A tyrosine on a loop of the target sat in the middle of this site, with a pair of helical tryptophans off to one side. The target was a bacterial NADPH-dependent FMN reductase-like domain-containing protein, and the starting design was a 63-residue minibinder.

Target sequence: MRTIVIKECEKIITNSNVYTFDLTQTVVNNCTGCWSCWWKTPGRCIQKDLDEFYHQYITADKAIYFSKVTKGFVSGNLKTLFDRMLPLYLPYTTYKTGESMHVPRYEKYPDIEFYYDGEFKTAVGRQIFVDYINRVFYQFYSKNITVKPIEEFYADRGDNA

Starting binder sequence: QRRLRKLIITLRYNPRKDIYFLIVEFFVEDDDGEDYIVLDMPGSKEDIILALKSHIDFIENYI

This is the structural model for those sequences.
């Protein structure tokens, strides 16, 4: 089993042999909507800045996210990364699920373990966030998706913090 | 496996903008029932040629 990490939390320390995409150290450029990843450079963005990330993601069995909650939502940087996932899918849309989804480019995508760090004003607001994350990765064709507060990650590690 | 039941290709040209509109509709059937798959793409002549070549690949590998 190969696991990758995507993190916005400075306190999360990863093993040196685990691929880590650090959103505190990387500015993700916006998708320009050019569609080159579908027609000119299939499977890759013409900006080339995410080529290694795409390879690491589609070859992983699991991706673990450590997301910062920003006013009840994901950060702008993480939202931009979600928008930049387009090269991993085909330009064709299927309606087999009853909704419009891109046809997958690959046979499988990593399972998702998503930890969020931050507070919500209401339980309803938190559930809306959790539902959004589940829907994002459902549309990204992940089979198993878990969404948990980051405190559960620390508890599983036996951490007193 | 999957079976392609019908394929519709519609290509239209807007001479004022010098732009093509390609719409490709796949009607597919598999063990789980029917699937409707669509591409809707504006583009130059060169973009359309690339997209049409991709449809052969799509049929071979994803249908």

That tyrosine was Tyr92, and the tryptophans were Trp35 and Trp39. The binder's third strand paired with the target's backbone at Thr93 and Tyr95, while its helix lay across Trp39, Tyr92 and Leu90. All structures and effects described here came from prediction, and none was confirmed by experiment. Every change was made in the binder, on the best design so far.

The first mutant, I37L+L50I, was predicted to bind more weakly than the start. Ile37, on the pairing strand, had rested on the target's Tyr92 and Thr94, and the helical Leu50 on its Lys40. Both changes only shifted a side-chain branch, yet the model could not place the mutant reliably, leaving the cause open.

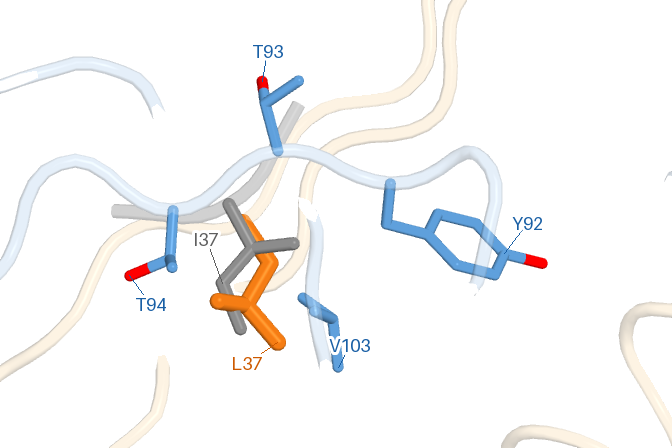
I37L near the target's Tyr92, Thr94 and Val103, with the old side chain gray, the new one orange and target residues blue. Only one of the repeated predictions is pictured each time, with dashes for its possible hydrogen bonds; only those that persist from model to model count as bonds in the text.

I37L+Y62R came out about level in the prediction. Leu37 touched the target's Thr94 and Val103 instead of Tyr92. At the helix end, Arg62 gave up the tyrosine's contact with Leu90 and hydrogen-bonded to the target's backbone at Pro104 rather than Arg105. The binder's His55 gained contact with Trp39, while its Tyr36 lost a backbone bond to Tyr95. Gains and losses may have cancelled, and the start was retained.

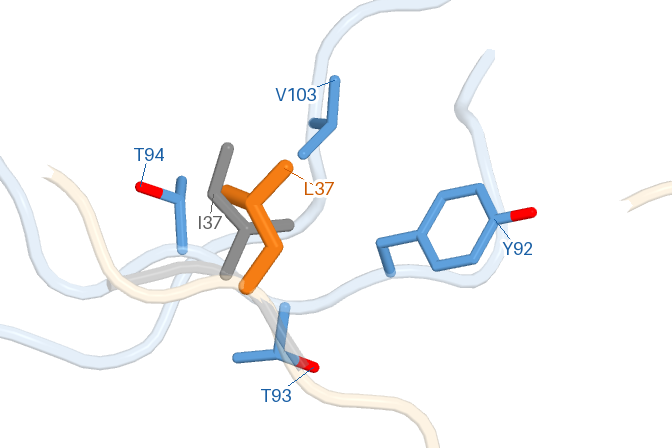
I37L beside the target's Tyr92, Thr94 and Val103.

For I37T+H55Y+F58K, the predicted effect was strongly negative. All three original residues had touched the target's Tyr92, with the helical His55 hydrogen-bonding to it and Phe58 also covering Leu90. No dependable complex emerged, but a hydroxyl and a charge probably made poor substitutes for hydrocarbon around that ring.

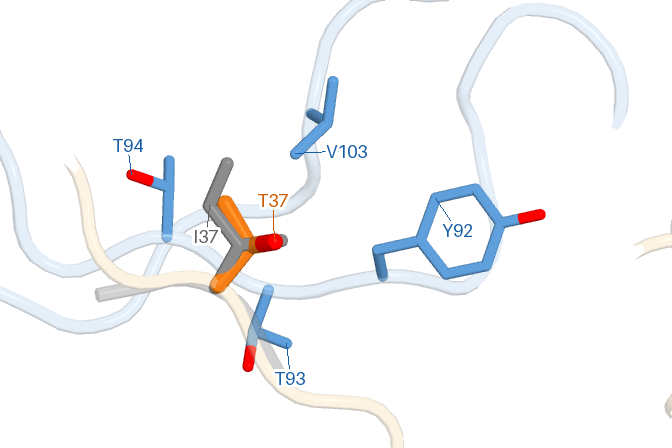
I37T with the target's Tyr92, Thr93 and Thr94.

P42K+F58L came out behind in the prediction. Pro42, on the pairing strand, had lain against the target's Trp35, and Phe58 against Leu90 and Tyr92. Losing either ring could have loosened the fit, though the mutant's placement was too uncertain to tell.

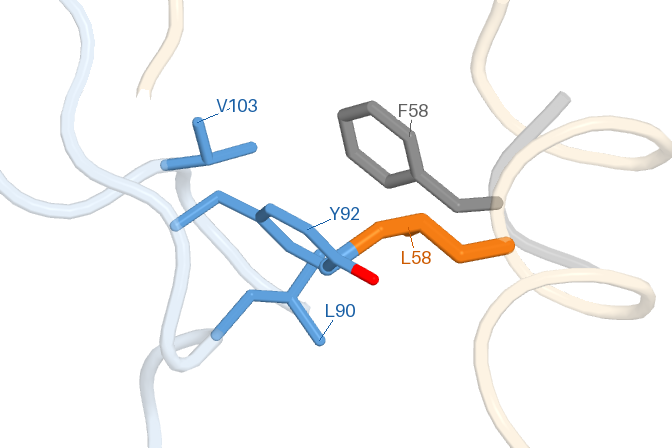
F58L near the target's Leu90, Tyr92 and Val103.

D30N+V38P was predicted to bind much more weakly, again without a trustworthy arrangement. Asp30, in a binder loop, had formed a salt bridge with the target's Lys96, and Val38 had bonded through its backbone to Thr93. Asparagine lacks the charge, and proline lacks the amide hydrogen used in strand pairing, so both were plausible liabilities.

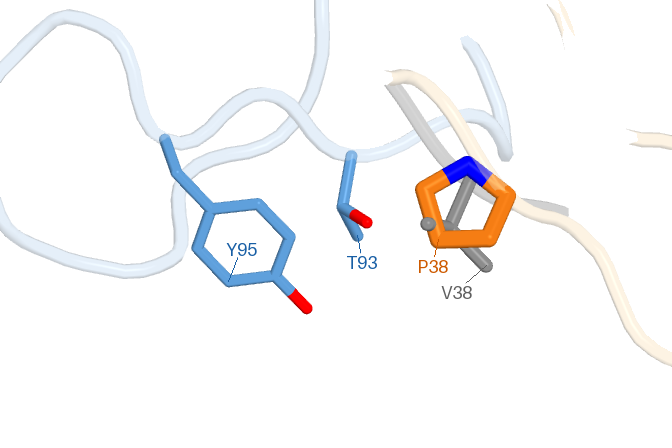
V38P opposite the target's Thr93 and Tyr95.

I37L+H55I was predicted to bind more tightly and became the best design so far. Leu37 kept only the contact with the target's Thr94. Ile55 still packed against Tyr92, but the hydrogen bond now involved the binder's backbone, and neighboring Ser54 bonded to Tyr92 through both backbone and side chain. Since I37L had brought no gain in earlier pairings, I suspected position 55, although neither change was isolated.

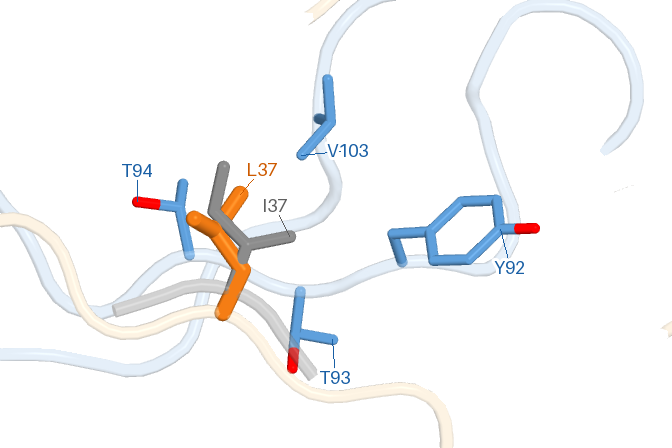
I37L alongside the target's Tyr92, Thr94 and Val103.

S54D+I55V came out ahead in the prediction and was carried forward. Both helix positions kept their contacts with the target's Tyr92, and Asp54 still leaned on Trp39. The binder's Tyr62 moved from Leu90 to Val103. A carboxylate may accept a tyrosine's hydroxyl hydrogen better than serine does, but the contacts alone did not explain the gain.

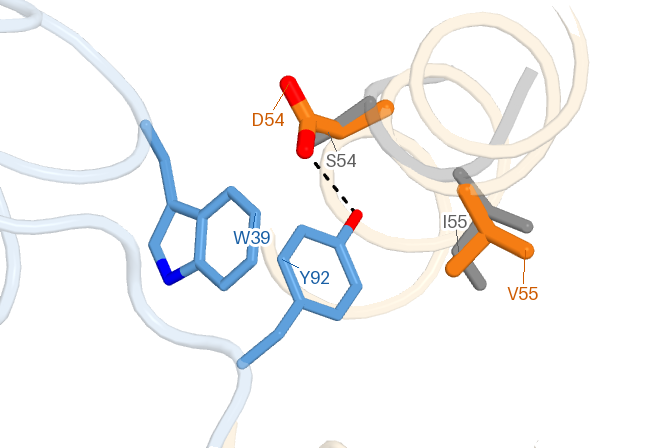
S54D and I55V next to the target's Trp39 and Tyr92.

V38P+F58Q was predicted to be very harmful. Gln58 still reached the target's Tyr92 and Pro38 still touched Tyr95, but the backbone bonding to Thr93 was only partly preserved. The binder's Tyr36 lost its pairing with Tyr95, and Asp54 and Val55 lost their backbone bonds to Tyr92. Proline may have distorted the strand enough to disturb the helix too.

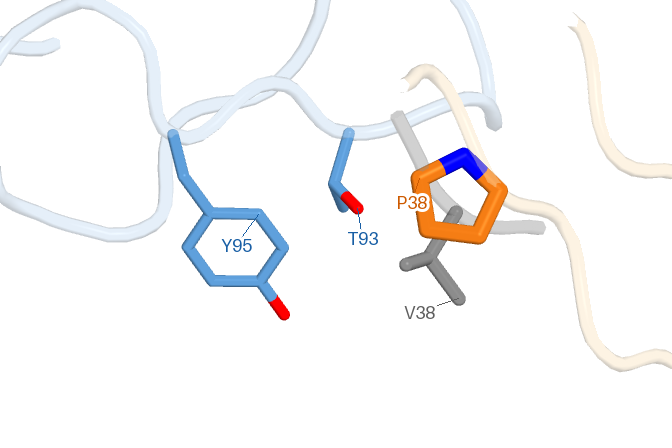
V38P facing the target's Thr93 and Tyr95.

The predicted effect of D30N+F58M was negative. Neutral Asn30 only grazed the target's Lys96, so the salt bridge was gone. Met58 remained on Tyr92, though a flexible chain may have covered it less well than a flat ring.

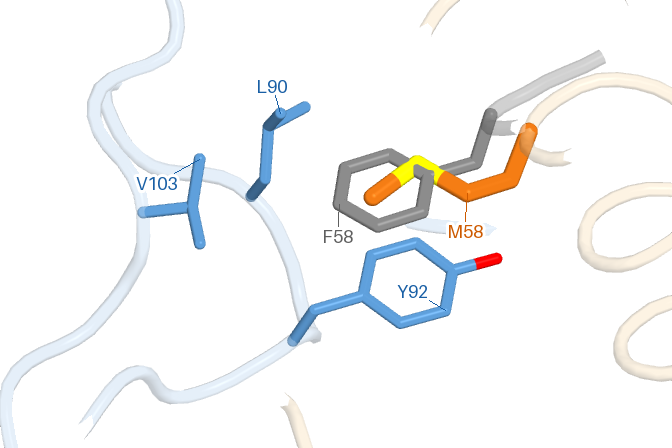
F58M with the target's Leu90, Tyr92 and Val103.

L39M+F58Y was predicted to bind more weakly. On the binder's strand, Met39 touched the target's Trp39, Pro91 and Tyr92 just as leucine had, and Tyr58 stayed on Tyr92. The only contact lost was between the binder's Tyr62 and Val103, so the cost may have lain in finer details of shape.

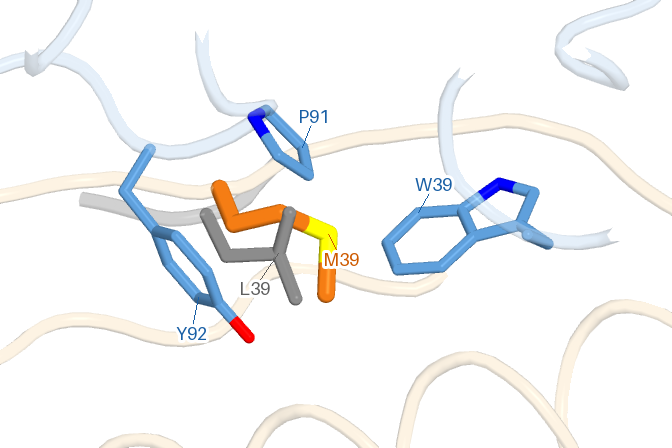
L39M among the target's Trp39, Pro91 and Tyr92.

V38S+F58W also fell behind in the prediction. Ser38 preserved the backbone pairing and added a side-chain hydrogen bond to the target's Thr93, but abandoned valine's packing on Tyr95. Trp58 stayed on Tyr92, while the binder's Tyr62 slipped off Val103. The new bond and larger ring apparently could not compensate.

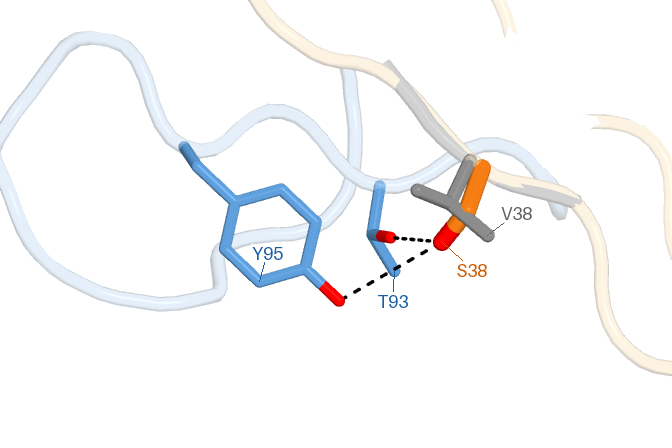
V38S across from the target's Thr93 and Tyr95.

D32E+P42D was predicted to be harmless but offered no gain, and was not kept. In the binder's loop, Glu32 only brushed the target's Lys96, as aspartate had. Asp42 largely gave up proline's contact with Trp35, perhaps offset by the binder's Tyr62 returning to Leu90.

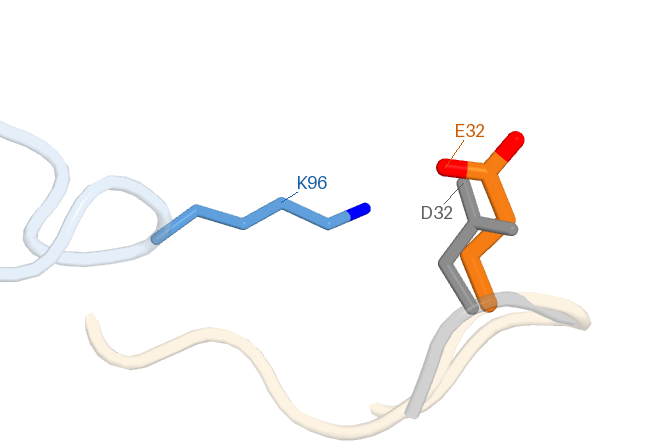
D32E near the target's Lys96.

D30S+D32E left predicted binding about unchanged and was also set aside. Ser30 made no lasting contact, but Glu32 took over the salt bridge to the target's Lys96. The loop seemed able to supply that charge from either position.

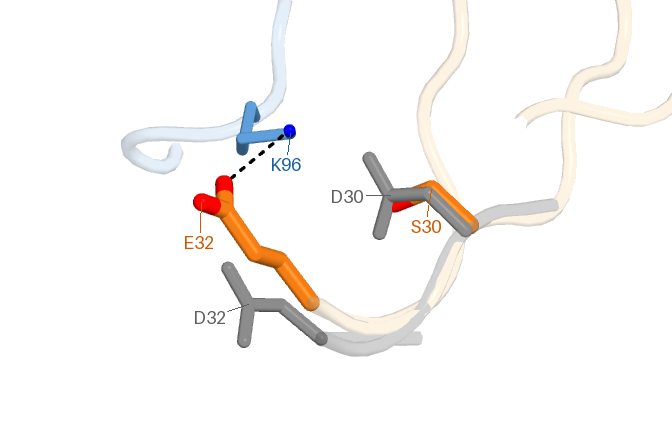
D32E and D30S around the target's Lys96.

Y36N+D54L was predicted to be harmful. The strand residue Tyr36 had both paired with and packed against the target's Tyr95, whereas Asn36 merely skimmed that stretch. Leu54 kept Trp39 but lost the hydrogen bonding to Tyr92, as did the backbone of the binder's Val55. Strand and helix had each lost an attachment.

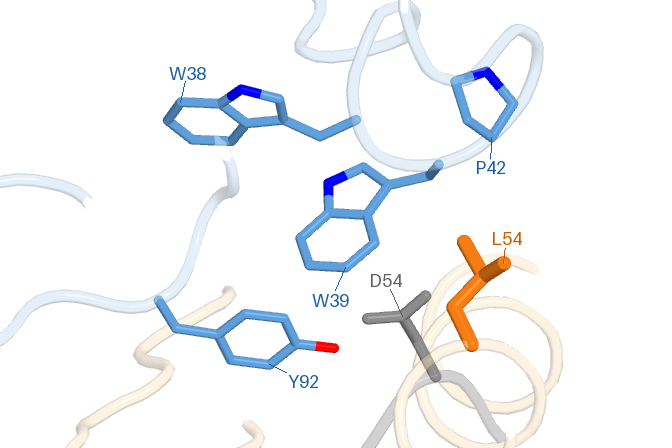
D54L with the target's Trp38, Trp39, Pro42 and Tyr92.

E34Y+L37I+I56P was predicted to bind more tightly and became the best design so far. On the strand, Tyr34 made only a glancing contact with the target's Lys96, and the restored Ile37 sat on Thr94 as leucine had. Position 56 stayed clear of the target, yet the helix contacts shifted. Val55 left Tyr92, and Asp54 kept its side-chain bond but lost the backbone one. Meanwhile Phe58 gained Val103, and Tyr62 regained Leu90 and the backbone of Arg105. Proline might have bent the helix toward this patch, though its role was not isolated.

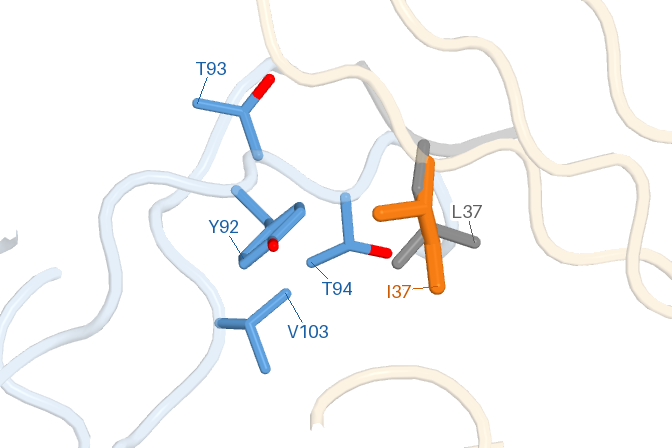
L37I beside the target's Tyr92, Thr94 and Val103.

D35N+V38L+D54E came out far behind in the prediction. On the strand, Asn35 preserved aspartate's hydrogen bond to the target's Thr94 and its contact with Lys96, though without the complementary charge, and Leu38 kept valine's contacts. The visible loss was at Glu54, which left Trp39 and no longer bonded to Tyr92, perhaps because it was too long.

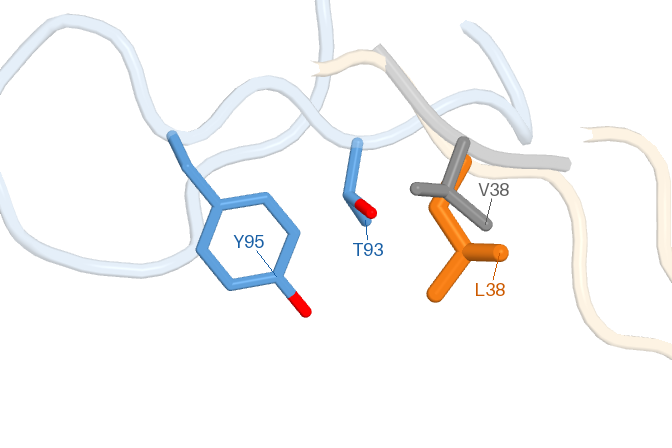
V38L against the target's Thr93 and Tyr95.

For A51G+F58A, the predicted effect was negative. Without its methyl group, helix position 51 scarcely reached the target's Trp39. Ala58 retained Tyr92 but lost Leu90 and Val103, and the binder's Tyr62 lost its bond to Arg105. Trimming both side chains probably left the helix underpacked.

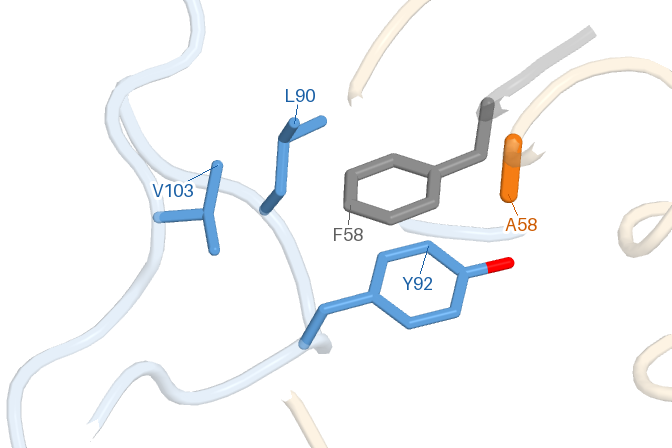
F58A near the target's Leu90, Tyr92 and Val103.

V38N+D54E was predicted to bind more weakly. Asn38 lost the packing on the target's Tyr95 and part of the bonding to Thr93. Glu54 touched Trp39 this time but again failed to bond to Tyr92, suggesting that charge without the right reach was not enough.

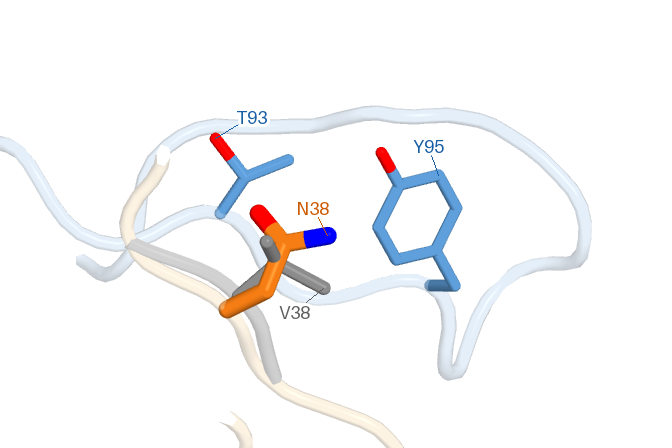
V38N opposite the target's Thr93 and Tyr95.

K6R+P42Y was predicted to be helpful and was kept. Position 6, on the first strand, made no lasting target contact with either residue. Tyr42 replaced proline against the target's Trp35, while the binder's Met41 withdrew from that ring. A broader aromatic contact was the likelier source of the gain, although an indirect effect of Arg6 remained possible.

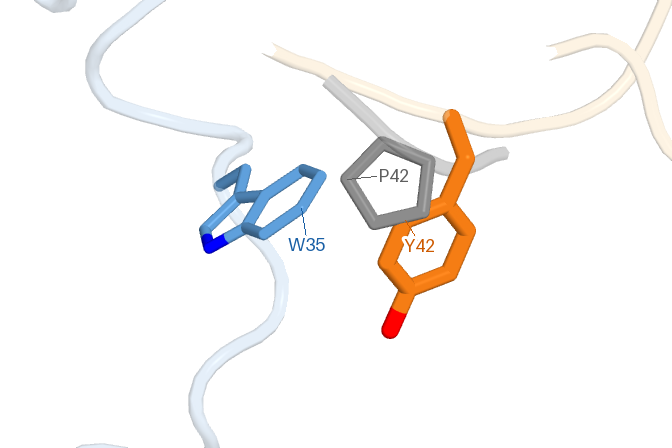
P42Y against the target's Trp35.

That mutant was the best design overall, with a confidently modelled interface and predicted binding far tighter than at the start. It carried K6R+E34Y+P42Y+S54D+H55V+I56P, with isoleucine back at position 37.

Final binder sequence: QRRLRRLIITLRYNPRKDIYFLIVEFFVEDDDGYDYIVLDMYGSKEDIILALKDVPDFIENYI

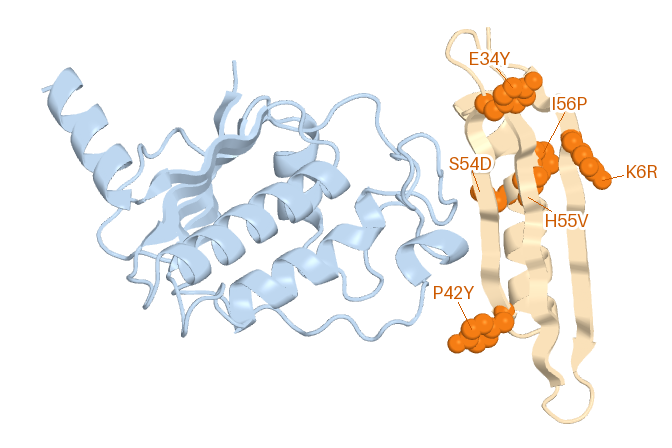
The final complex, with the target pale blue, the binder pale orange and side chains that differ from the start as orange spheres.

Taken together, the predictions favored a binder that paired a strand with the target's Thr93 to Tyr95 and surrounded Tyr92. On that strand they favored Tyr36 and Val38 against Tyr95, Ile37 or a leucine on Thr94, Leu39 among Trp39, Pro91 and Tyr92, and an aromatic residue at 42 on Trp35. The target's Lys96 was best met by acidic residues, with Asp35 alongside and a salt bridge from binder position 30 or 32.

On the helix, they favored Ala51 against the target's Trp39, a short hydrogen-bond acceptor at 54 for Tyr92, and a branched hydrophobic residue at 55. Phe58 and Tyr62 covered the patch around Leu90, Val103 and Arg105. The things to avoid were proline or polar residues at 38, leucine or glutamate at 54, and replacing Phe58, since every mutant that did so fell behind. All changes came in combinations, so these preferences were inferred from patterns across mutants.